Target, the endoribonuclease YbeY of Streptococcus pneumoniae: MYIEMVDETGQVSKEMLQQTQEILEFAAQKLGKEDKEMAVTFVTNERSHELNLEYRDTDRPTDVISLEYKPELEIAFDEEDLLENPELAEMMSEFDAYIGELFISIDKAHEQAEEYGHSFEREMGFLAVHGFLHINGYDHYTPEEEAEMFGLQEEILTAYGLTRQ

Starting design, an 85-residue minibinder: GRLTREVEGESFDEVHARVEALLDEVAEAQREVRRRQGNEYQEQLADYYFLYRFLQRRFQKAQTIEQLKALYIALAVLREETEAL

Computed backbone of the complex, before any changes:
């Protein structure tokens, strides 16, 4: 899986970026999504608040915002422009593999790690996997959905090695 | 084609400035549709927003004039489609 990461905070370490990359690649392999692309943006609570209000009409910050792309885009390019610009055709082919975007609040991750009594690394890994499952259509509205989603989350985190640290 | 000719012969810096301005224009066009029409085009605007975000990230990483010209064309079409809503 290609994962494009943006750190808007300037406070996410290289080690944490690598962990996020690795755990999401592992989750993608588990779900058969190795050929897809997604983005992860690390934000502050202030930015999370703005995004949550704008896109979900919710006037508060949250720990992760998951934006699932459902591939129904119908934009047509002029054939001559496509032929003259191979980079356009390539770029649009890459977009066809795009499944969604996560916005992760590092402030919420710090707060929740302290509240729940586990490491920041564990909390960041959890939020990444949780958001990834949401953009792949997992939810927890029913007991059956909840059991499947949380079981898969725990399986991924355990297999990667982010349990109880 | 038409959009290729709009940026033909321009420098990297000239096309870069055009793409930067066009990103702002697309974002504003999407906000205007949302303000004017509420939820009527919610699914189509969501798709257009995802393309906008994808193109914005590609712009942040663009290193060649060919990439910038591709971004210009993609954003120009996205703006026209958004404004048509």
């Amino acid at each position: 899986m290609y994962i494009e990461m943006v750190d808007e905070t300037g406070q996410v370490s290289k080690e944490m970026l690598q962990q996020t990359q690795e755990i999401l690649e592992f989750a993608a392999q588990k779900l058969g999504k190795e050929d897809k692309e997604m983005a992860v943006t690390f934000v502050t609570n202030e930015r999370s608040h703005e995004l949550n209000l704008e896109y979900r009409d919710t006037d508060r910050p949250t720990d992760v915002i998951s934006l699932e792309y459902k591939p129904e885009l119908e934009i047509a390019f002029d054939e001559e422009d496509l032929l003259e610009n191979p980079e356009l055709a390539e770029m649009m082919s890459e977009f066809d593999a795009y499944i969604g975007e996560l916005f992760i609040s590092i402030d919420k991750a710090h707060e929740q790690a302290e509240e729940y009594g586990h490491s920041f690394e564990r909390e960041m890994g959890f939020l990444a996997v949780h958001g990834f499952l949401h953009i792949n259509g997992y939810d927890h509205y029913t007991p059956e959905e909840e059991a499947e989603m949380f079981g898969l989350q725990e399986e991924i985190l355990t297999a990667y090695g982010l349990t109880r640290q | 084609g038409r959009l290729t000719r709009e940026v033909e012969g321009e420098s990297f810096d000239e096309v870069h400035a055009r793409v930067e301005a066009l990103l702002d224009e697309v974002a504003e066009a999407q906000r205007e549709v949302r303000r004017r029409q509420g939820n009527e085009y919610q699914e189509q605007l969501a798709d257009y927003y995802f393309l906008y975000r994808f193109l914005q990230r590609r712009f942040q990483k663009a290193q060649t004039i060919e990439q910038l010209k591709a971004l210009y064309i993609a954003l120009a079409v996205l703006r026209e489609e958004t404004e048509a809503l």

The site combined a hydrophobic surface, including target L67, Y69, L73, I75, F77, M91, M92 and F95, with an acidic edge formed by E4, E37, E94 and E101. Binder helix 3 lay across both, helix 4 covered target F77 and L88, and the binder's N-terminus hydrogen-bonded to target D81, E84 and N85. All structures and outcomes here were computed, and none was tested experimentally. Each candidate was built on, and compared with, the best design so far, called the incumbent.

## Candidate 1

R57D + K61R, in helix 3, was predicted to be tolerated, and the starting design remained the incumbent. Aspartate replaced a salt bridge to target E4 with a negative charge beside E4 and E37. Binder R61 kept the hydrogen bond to target Y2 but also lost a bridge to E4. The contacts did not explain why this unfavorable electrostatic change cost so little.

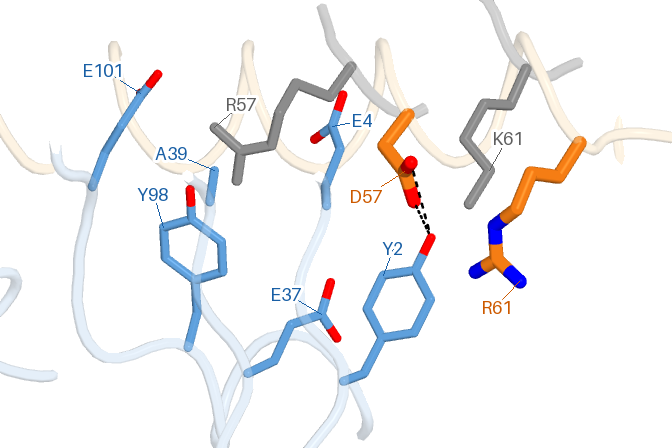
R57D + K61R near target Y2, E4 and E37, with old side chains gray, new ones orange and target residues blue. The close-ups each come from a single predicted structure, whose polar contacts are dashed; the text follows the consensus of the predictions, so the two can differ.

## Candidate 2

R2Y + F50W + L51I + F54K was expected to hurt and was dropped. In helix 3, W50 lost target L67, I51 lost M92 and F95, and K54 lost M91 and E94, while binder position 2 stayed peripheral. Poorer coverage of the hydrophobic surface was a plausible cause, though no single edit could be blamed.

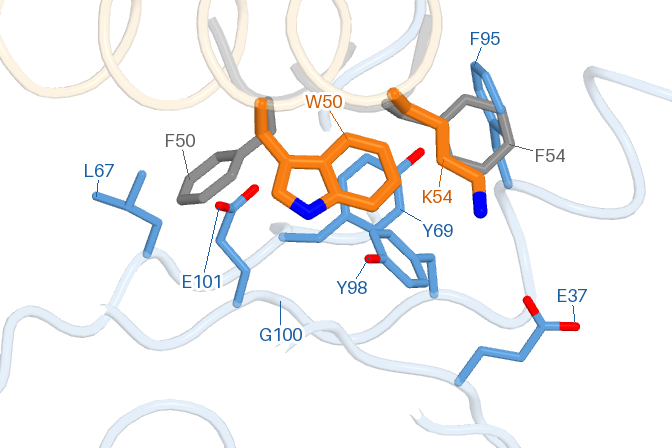
F50W + F54K with target L67, Y69, F95 and Y98.

## Candidate 3

Y49F + L51W + A70W + A74F left predicted binding about the same and was not kept. Binder F49 moved from target Y55 to target L51, L67 and F103, and W51 hydrogen-bonded to the target L73 backbone. On helix 4, W70 reached target F77, and F74 reached M91 and M92. Lost hydrogen bonds at the binder's N-terminus may have offset the added packing.

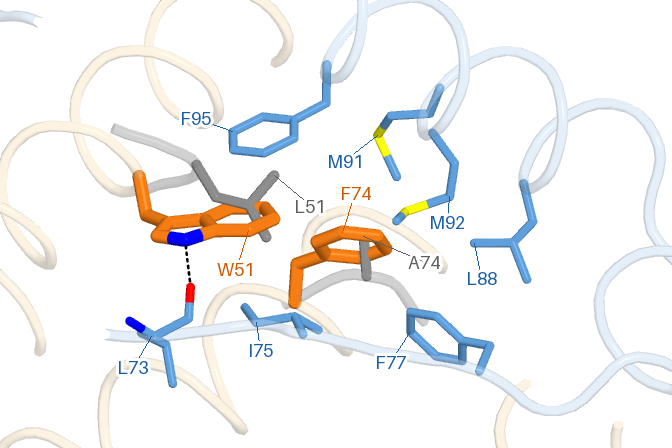
L51W + A74F among target L73, I75, F77 and M92.

## Candidate 4

The helix 3 edits Y49G + F50L + L51F + F54R were predicted to be neutral, so the incumbent stood. Binder L50 still rested against target L67 and Y69, F51 added I75, and G49 gave up most contact with Y55. Binder R54 left target M91 but formed a salt bridge with E37, suggesting that charge pairing could compensate for some lost packing.

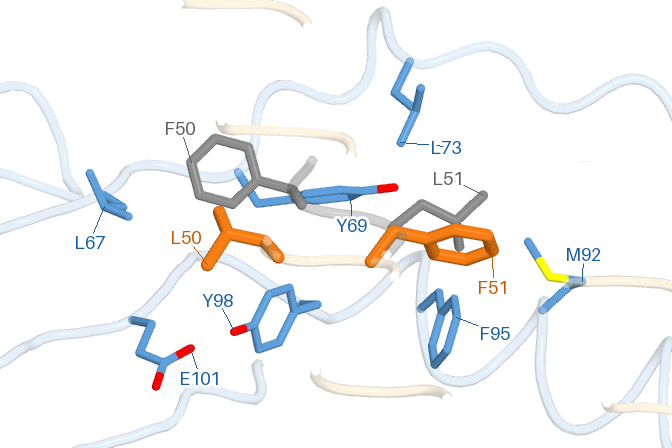
F50L + L51F beside target L67, Y69, M92 and F95.

## Candidate 5

R34Y + L51V was expected neither to help nor to hurt and was set aside. Position 34, in helix 2, only grazed the target with either side chain. The shorter V51 lost target L73 and M92 but held F95 and gained I75, apparently preserving enough hydrophobic contact.

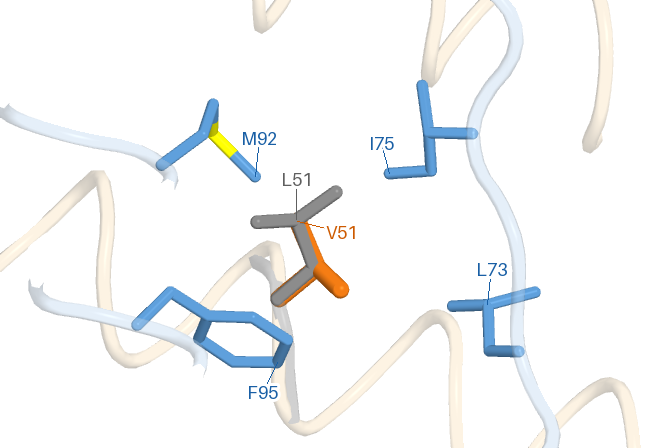
L51V with target L73, I75, M92 and F95.

## Candidate 6

D47M + E66Y was predicted to be tolerated, without displacing the incumbent. Methionine extended helix 3's contact from target L73 to Y69 and K70, and Y66 in helix 4 settled against target E87. Binder L51 and R57 meanwhile lost some packing, perhaps cancelling those gains.

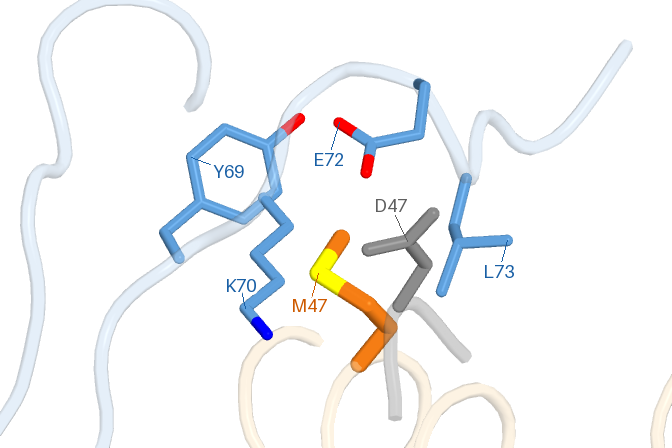
D47M near target Y69, K70, E72 and L73.

## Candidate 7

With T4K + F54Y, the design was predicted to bind much more tightly, and it became the incumbent. In helix 3, Y54 kept aromatic packing against target M91 and F95, added Y98, and hydrogen-bonded to the M91 backbone. In helix 1, K4 reduced threonine's polar network to a bond with the target E84 backbone. Tyrosine, with a hydroxyl able to anchor its ring, seemed the likelier contributor, but the edits were not tested separately.

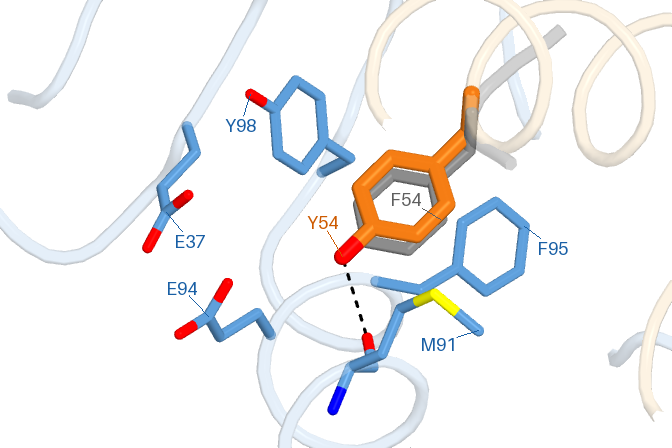
F54Y among target M91, E94, F95 and Y98.

## Candidate 8

R34L + Y48H was predicted to be severely damaging and was rejected. Leucine in helix 2 could not reproduce arginine's hydrogen bond to the target E54 backbone. In helix 3, the smaller, more polar H48 kept target I75 but lost L73. Either loss could have contributed.

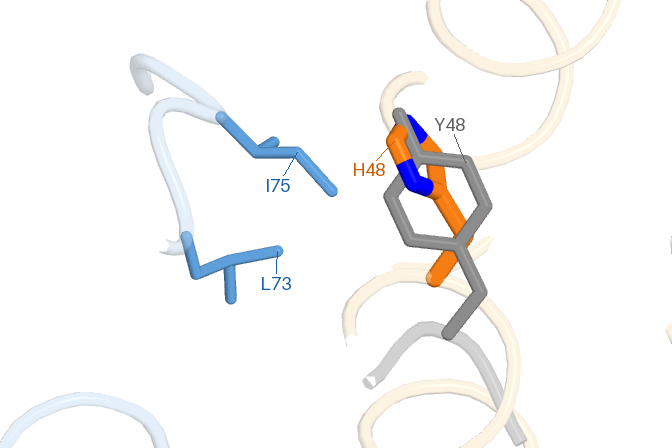
Y48H beside target L73 and I75.

## Candidate 9

G1H + K4Y + A46M + Y54F was predicted to diminish binding, and the incumbent stayed. Binder H1 lost glycine's backbone bonds to target D81 and E84, and F54 lacked the hydroxyl that had engaged M91. These losses apparently outweighed new packing by binder Y4 around target E80 and by M46, in helix 3, against target L67.

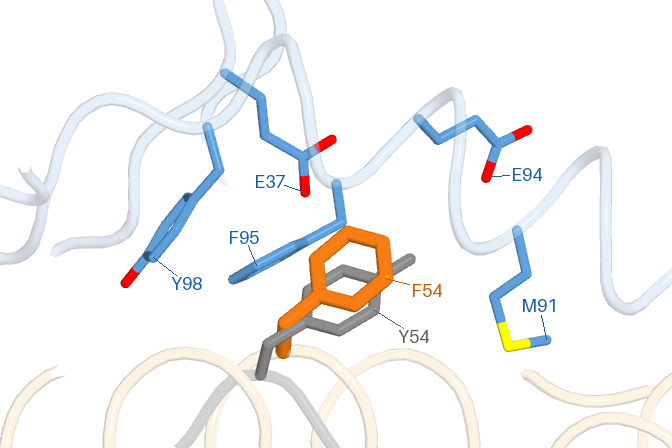
Y54F with target M91, E94, F95 and Y98.

## Candidate 10

A70R + L71M, in helix 4, was predicted to destabilize the complex greatly and was discarded. Arginine gained a salt bridge to target E90 but left L88, while methionine lost leucine's contact with target M91. The new ion pair probably could not replace the hydrophobic contacts, and binder G1 lost its hydrogen bonds as well.

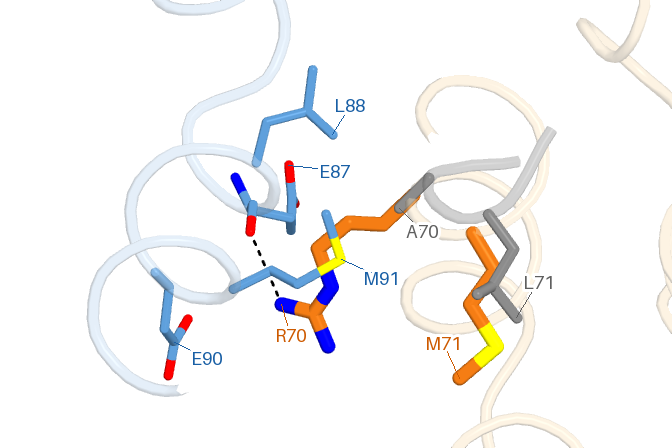
A70R + L71M near target E87, L88, E90 and M91.

## Candidate 11

R57K + L78I was expected to hurt badly and was not adopted. In helix 3, lysine kept the salt bridge to target E101 but lost the one to E4, along with packing against A39. In helix 4, I78 lost a marginal contact with target I75. Since candidate 1 had tolerated losing the E4 bridge, these changes did not readily explain so large a penalty.

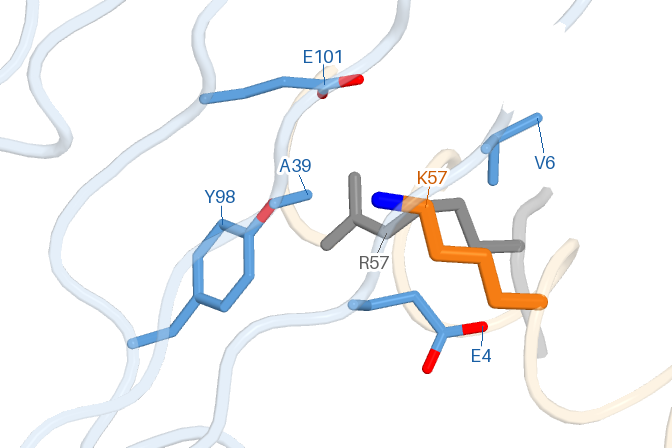
R57K with target E4, A39 and E101.

## Candidate 12

The candidate carrying D47Q + A70I was predicted to bind more weakly and was dropped. Both side chains gained contacts: Q47 hydrogen-bonded to target E74 and the K70 backbone, and I70 reached target N85 and M91. Losses at binder G1, Y48 and R57 hinted that the local gains came at the expense of fit elsewhere.

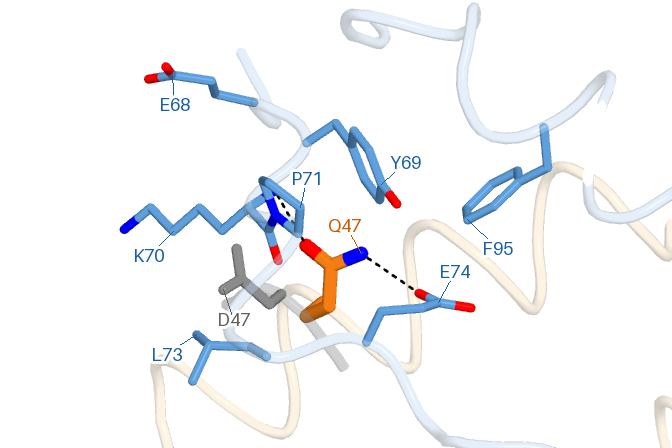
D47Q beside target Y69, K70, L73 and E74.

## Candidate 13

D47K + R58H, both in helix 3, was predicted to diminish binding sharply, leaving the incumbent in place. Lysine lost target L73 and only skimmed the surrounding loop. Histidine stayed against target M91 but lost the salt bridge to E4. Short and mostly uncharged, it was probably a poor substitute for R58 at the acidic edge, though K47 may have shared the blame.

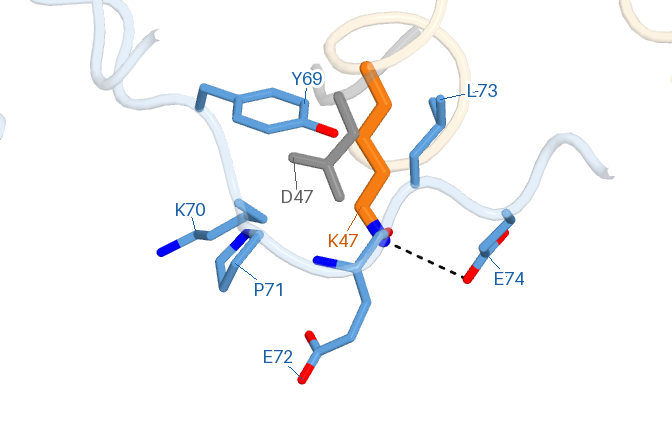
D47K near target K70, E72, L73 and E74.

## Candidate 14

K4T + D47F was predicted to be advantageous and gave a new incumbent. Threonine restored helix 1's hydrogen bonds to target D81, E84 and N85. Where aspartate had met only target L73, phenylalanine also packed against Y69, K70, E74 and F95. The ring plausibly joined this loop to the main hydrophobic interface, although either edit could have supplied the gain.

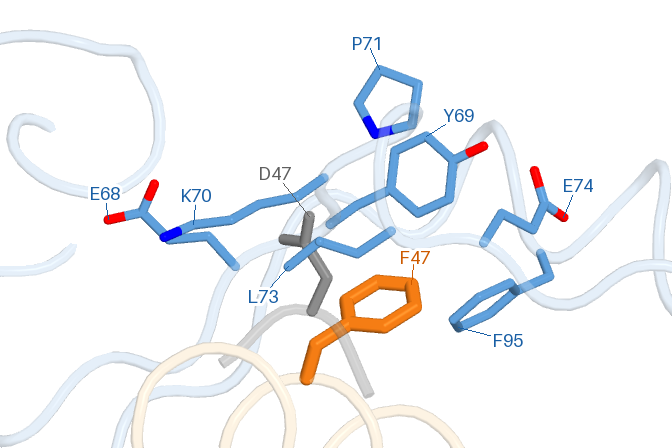
D47F among target Y69, K70, L73, E74 and F95.

## Candidate 15

T4S + Q44E + F50I + E66D was predicted to be tolerated but was not carried forward. Serine's hydroxyl preserved threonine's hydrogen bonds. Binder E44 gained packing against target L73, while the shorter D66 drew back from E87. Binder I50 covered less than phenylalanine but held target L67, E68 and Y98, suggesting that a ring was optional there.

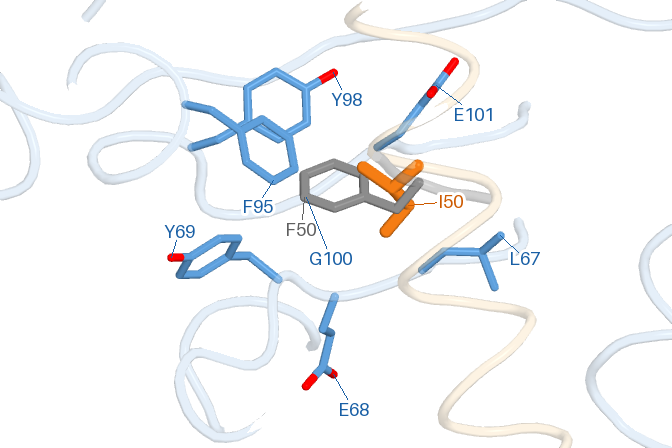
F50I with target L67, E68, Y69 and Y98.

## Candidate 16

L45V + F47W, in helix 3, was predicted to be highly damaging and was rejected. Position 45 remained at the fringe, near target Y55. Tryptophan kept most of phenylalanine's partners, losing target E74 but bonding to the L73 backbone, while binder Q42 lost target Y55 and R56. The bulkier ring or valine's lower helix propensity might have shifted the helix, but the contacts left the size of the effect unexplained.

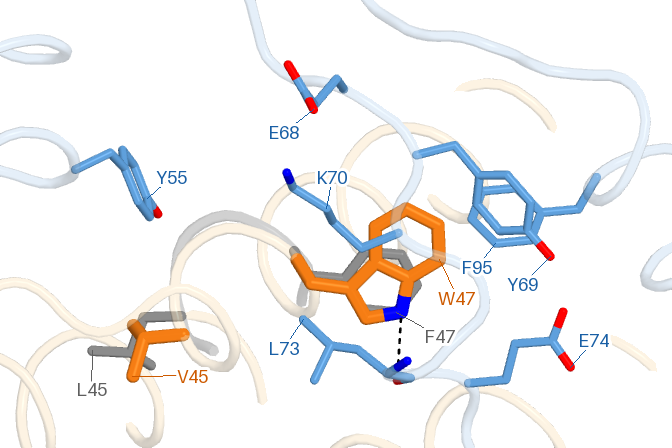
L45V + F47W near target Y55, Y69, L73 and E74.

## Candidate 17

F50L + L51F + Y54F + R57H was predicted to boost binding, and all four helix 3 edits entered the incumbent. Binder L50 kept its predecessor's partners except target F95, while the larger F51 added F77 and M92. Binder F54 lost tyrosine's hydrogen bonds but stayed well packed. H57 hydrogen-bonded to target E101 in place of a salt bridge, and binder R58 gained a bridge to target E37. The benefit may have come from joint repacking, since three of these edits had appeared in other combinations without a gain.

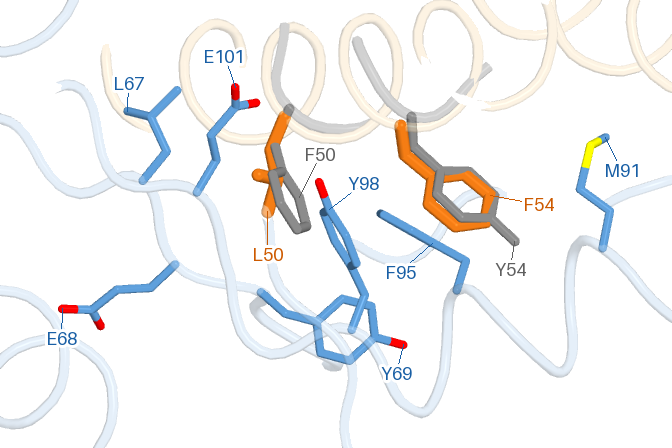
F50L + Y54F among target L67, Y69, M91, F95 and Y98.

## Candidate 18

E25A + Y49F + F51L + H57R was expected to make little difference, so the incumbent was retained. Position 25, in helix 2, had no stable target contact. Binder F49 lost the hydrogen bond to target R47, and binder L51 lost target F77 and M92. Salt bridges from R57 to target E4 and E101 may have balanced those losses.

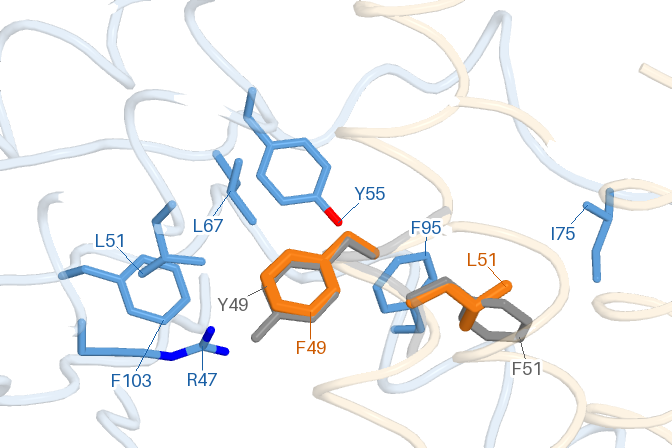
Y49F + F51L with target R47, Y55, I75 and F95.

## The resulting design

Candidate 17 was the best overall: GRLTREVEGESFDEVHARVEALLDEVAEAQREVRRRQGNEYQEQLAFYYLFYRFLQHRFQKAQTIEQLKALYIALAVLREETEAL

It differed from the start by D47F + F50L + L51F + R57H and was predicted to bind far more tightly, with a confidently modelled interface.

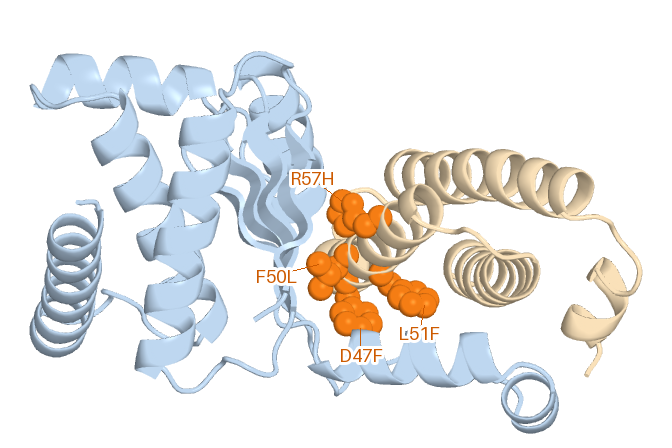
The whole final complex, with the target pale blue, the binder pale orange and side chains that differ from the start as orange spheres.

The predictions favored a hydrophobic face on binder helix 3: phenylalanine at 47 against the target's Y69–E74 loop, leucine or a similar nonpolar residue at 50 against target L67, and a hydrophobic residue at the permissive position 51 near target I75 and F95. At 54 they favored an aromatic ring over target M91 and F95, with the choice of tyrosine or phenylalanine apparently depending on its neighbors.

Around this core, the favored designs kept binder R53, R58 and K61 facing the acidic edge, with histidine or arginine at 57. They also kept Y48 against target I75, and a small A70 and hydrophobic L71 against target L88 and M91. Threonine or serine at binder position 4 supplied hydrogen bonds to target D81, E84 and N85.

The predictions disfavored combinations containing lysine, glutamine or tryptophan at binder position 47, histidine at 48 or 58, tryptophan at 50, lysine at 54 or 57, and arginine or isoleucine at 70. Because every edit came with others, these were warnings about combinations more than verdicts on single residues. Added bulk or extra contacts alone were not enough to improve predicted binding.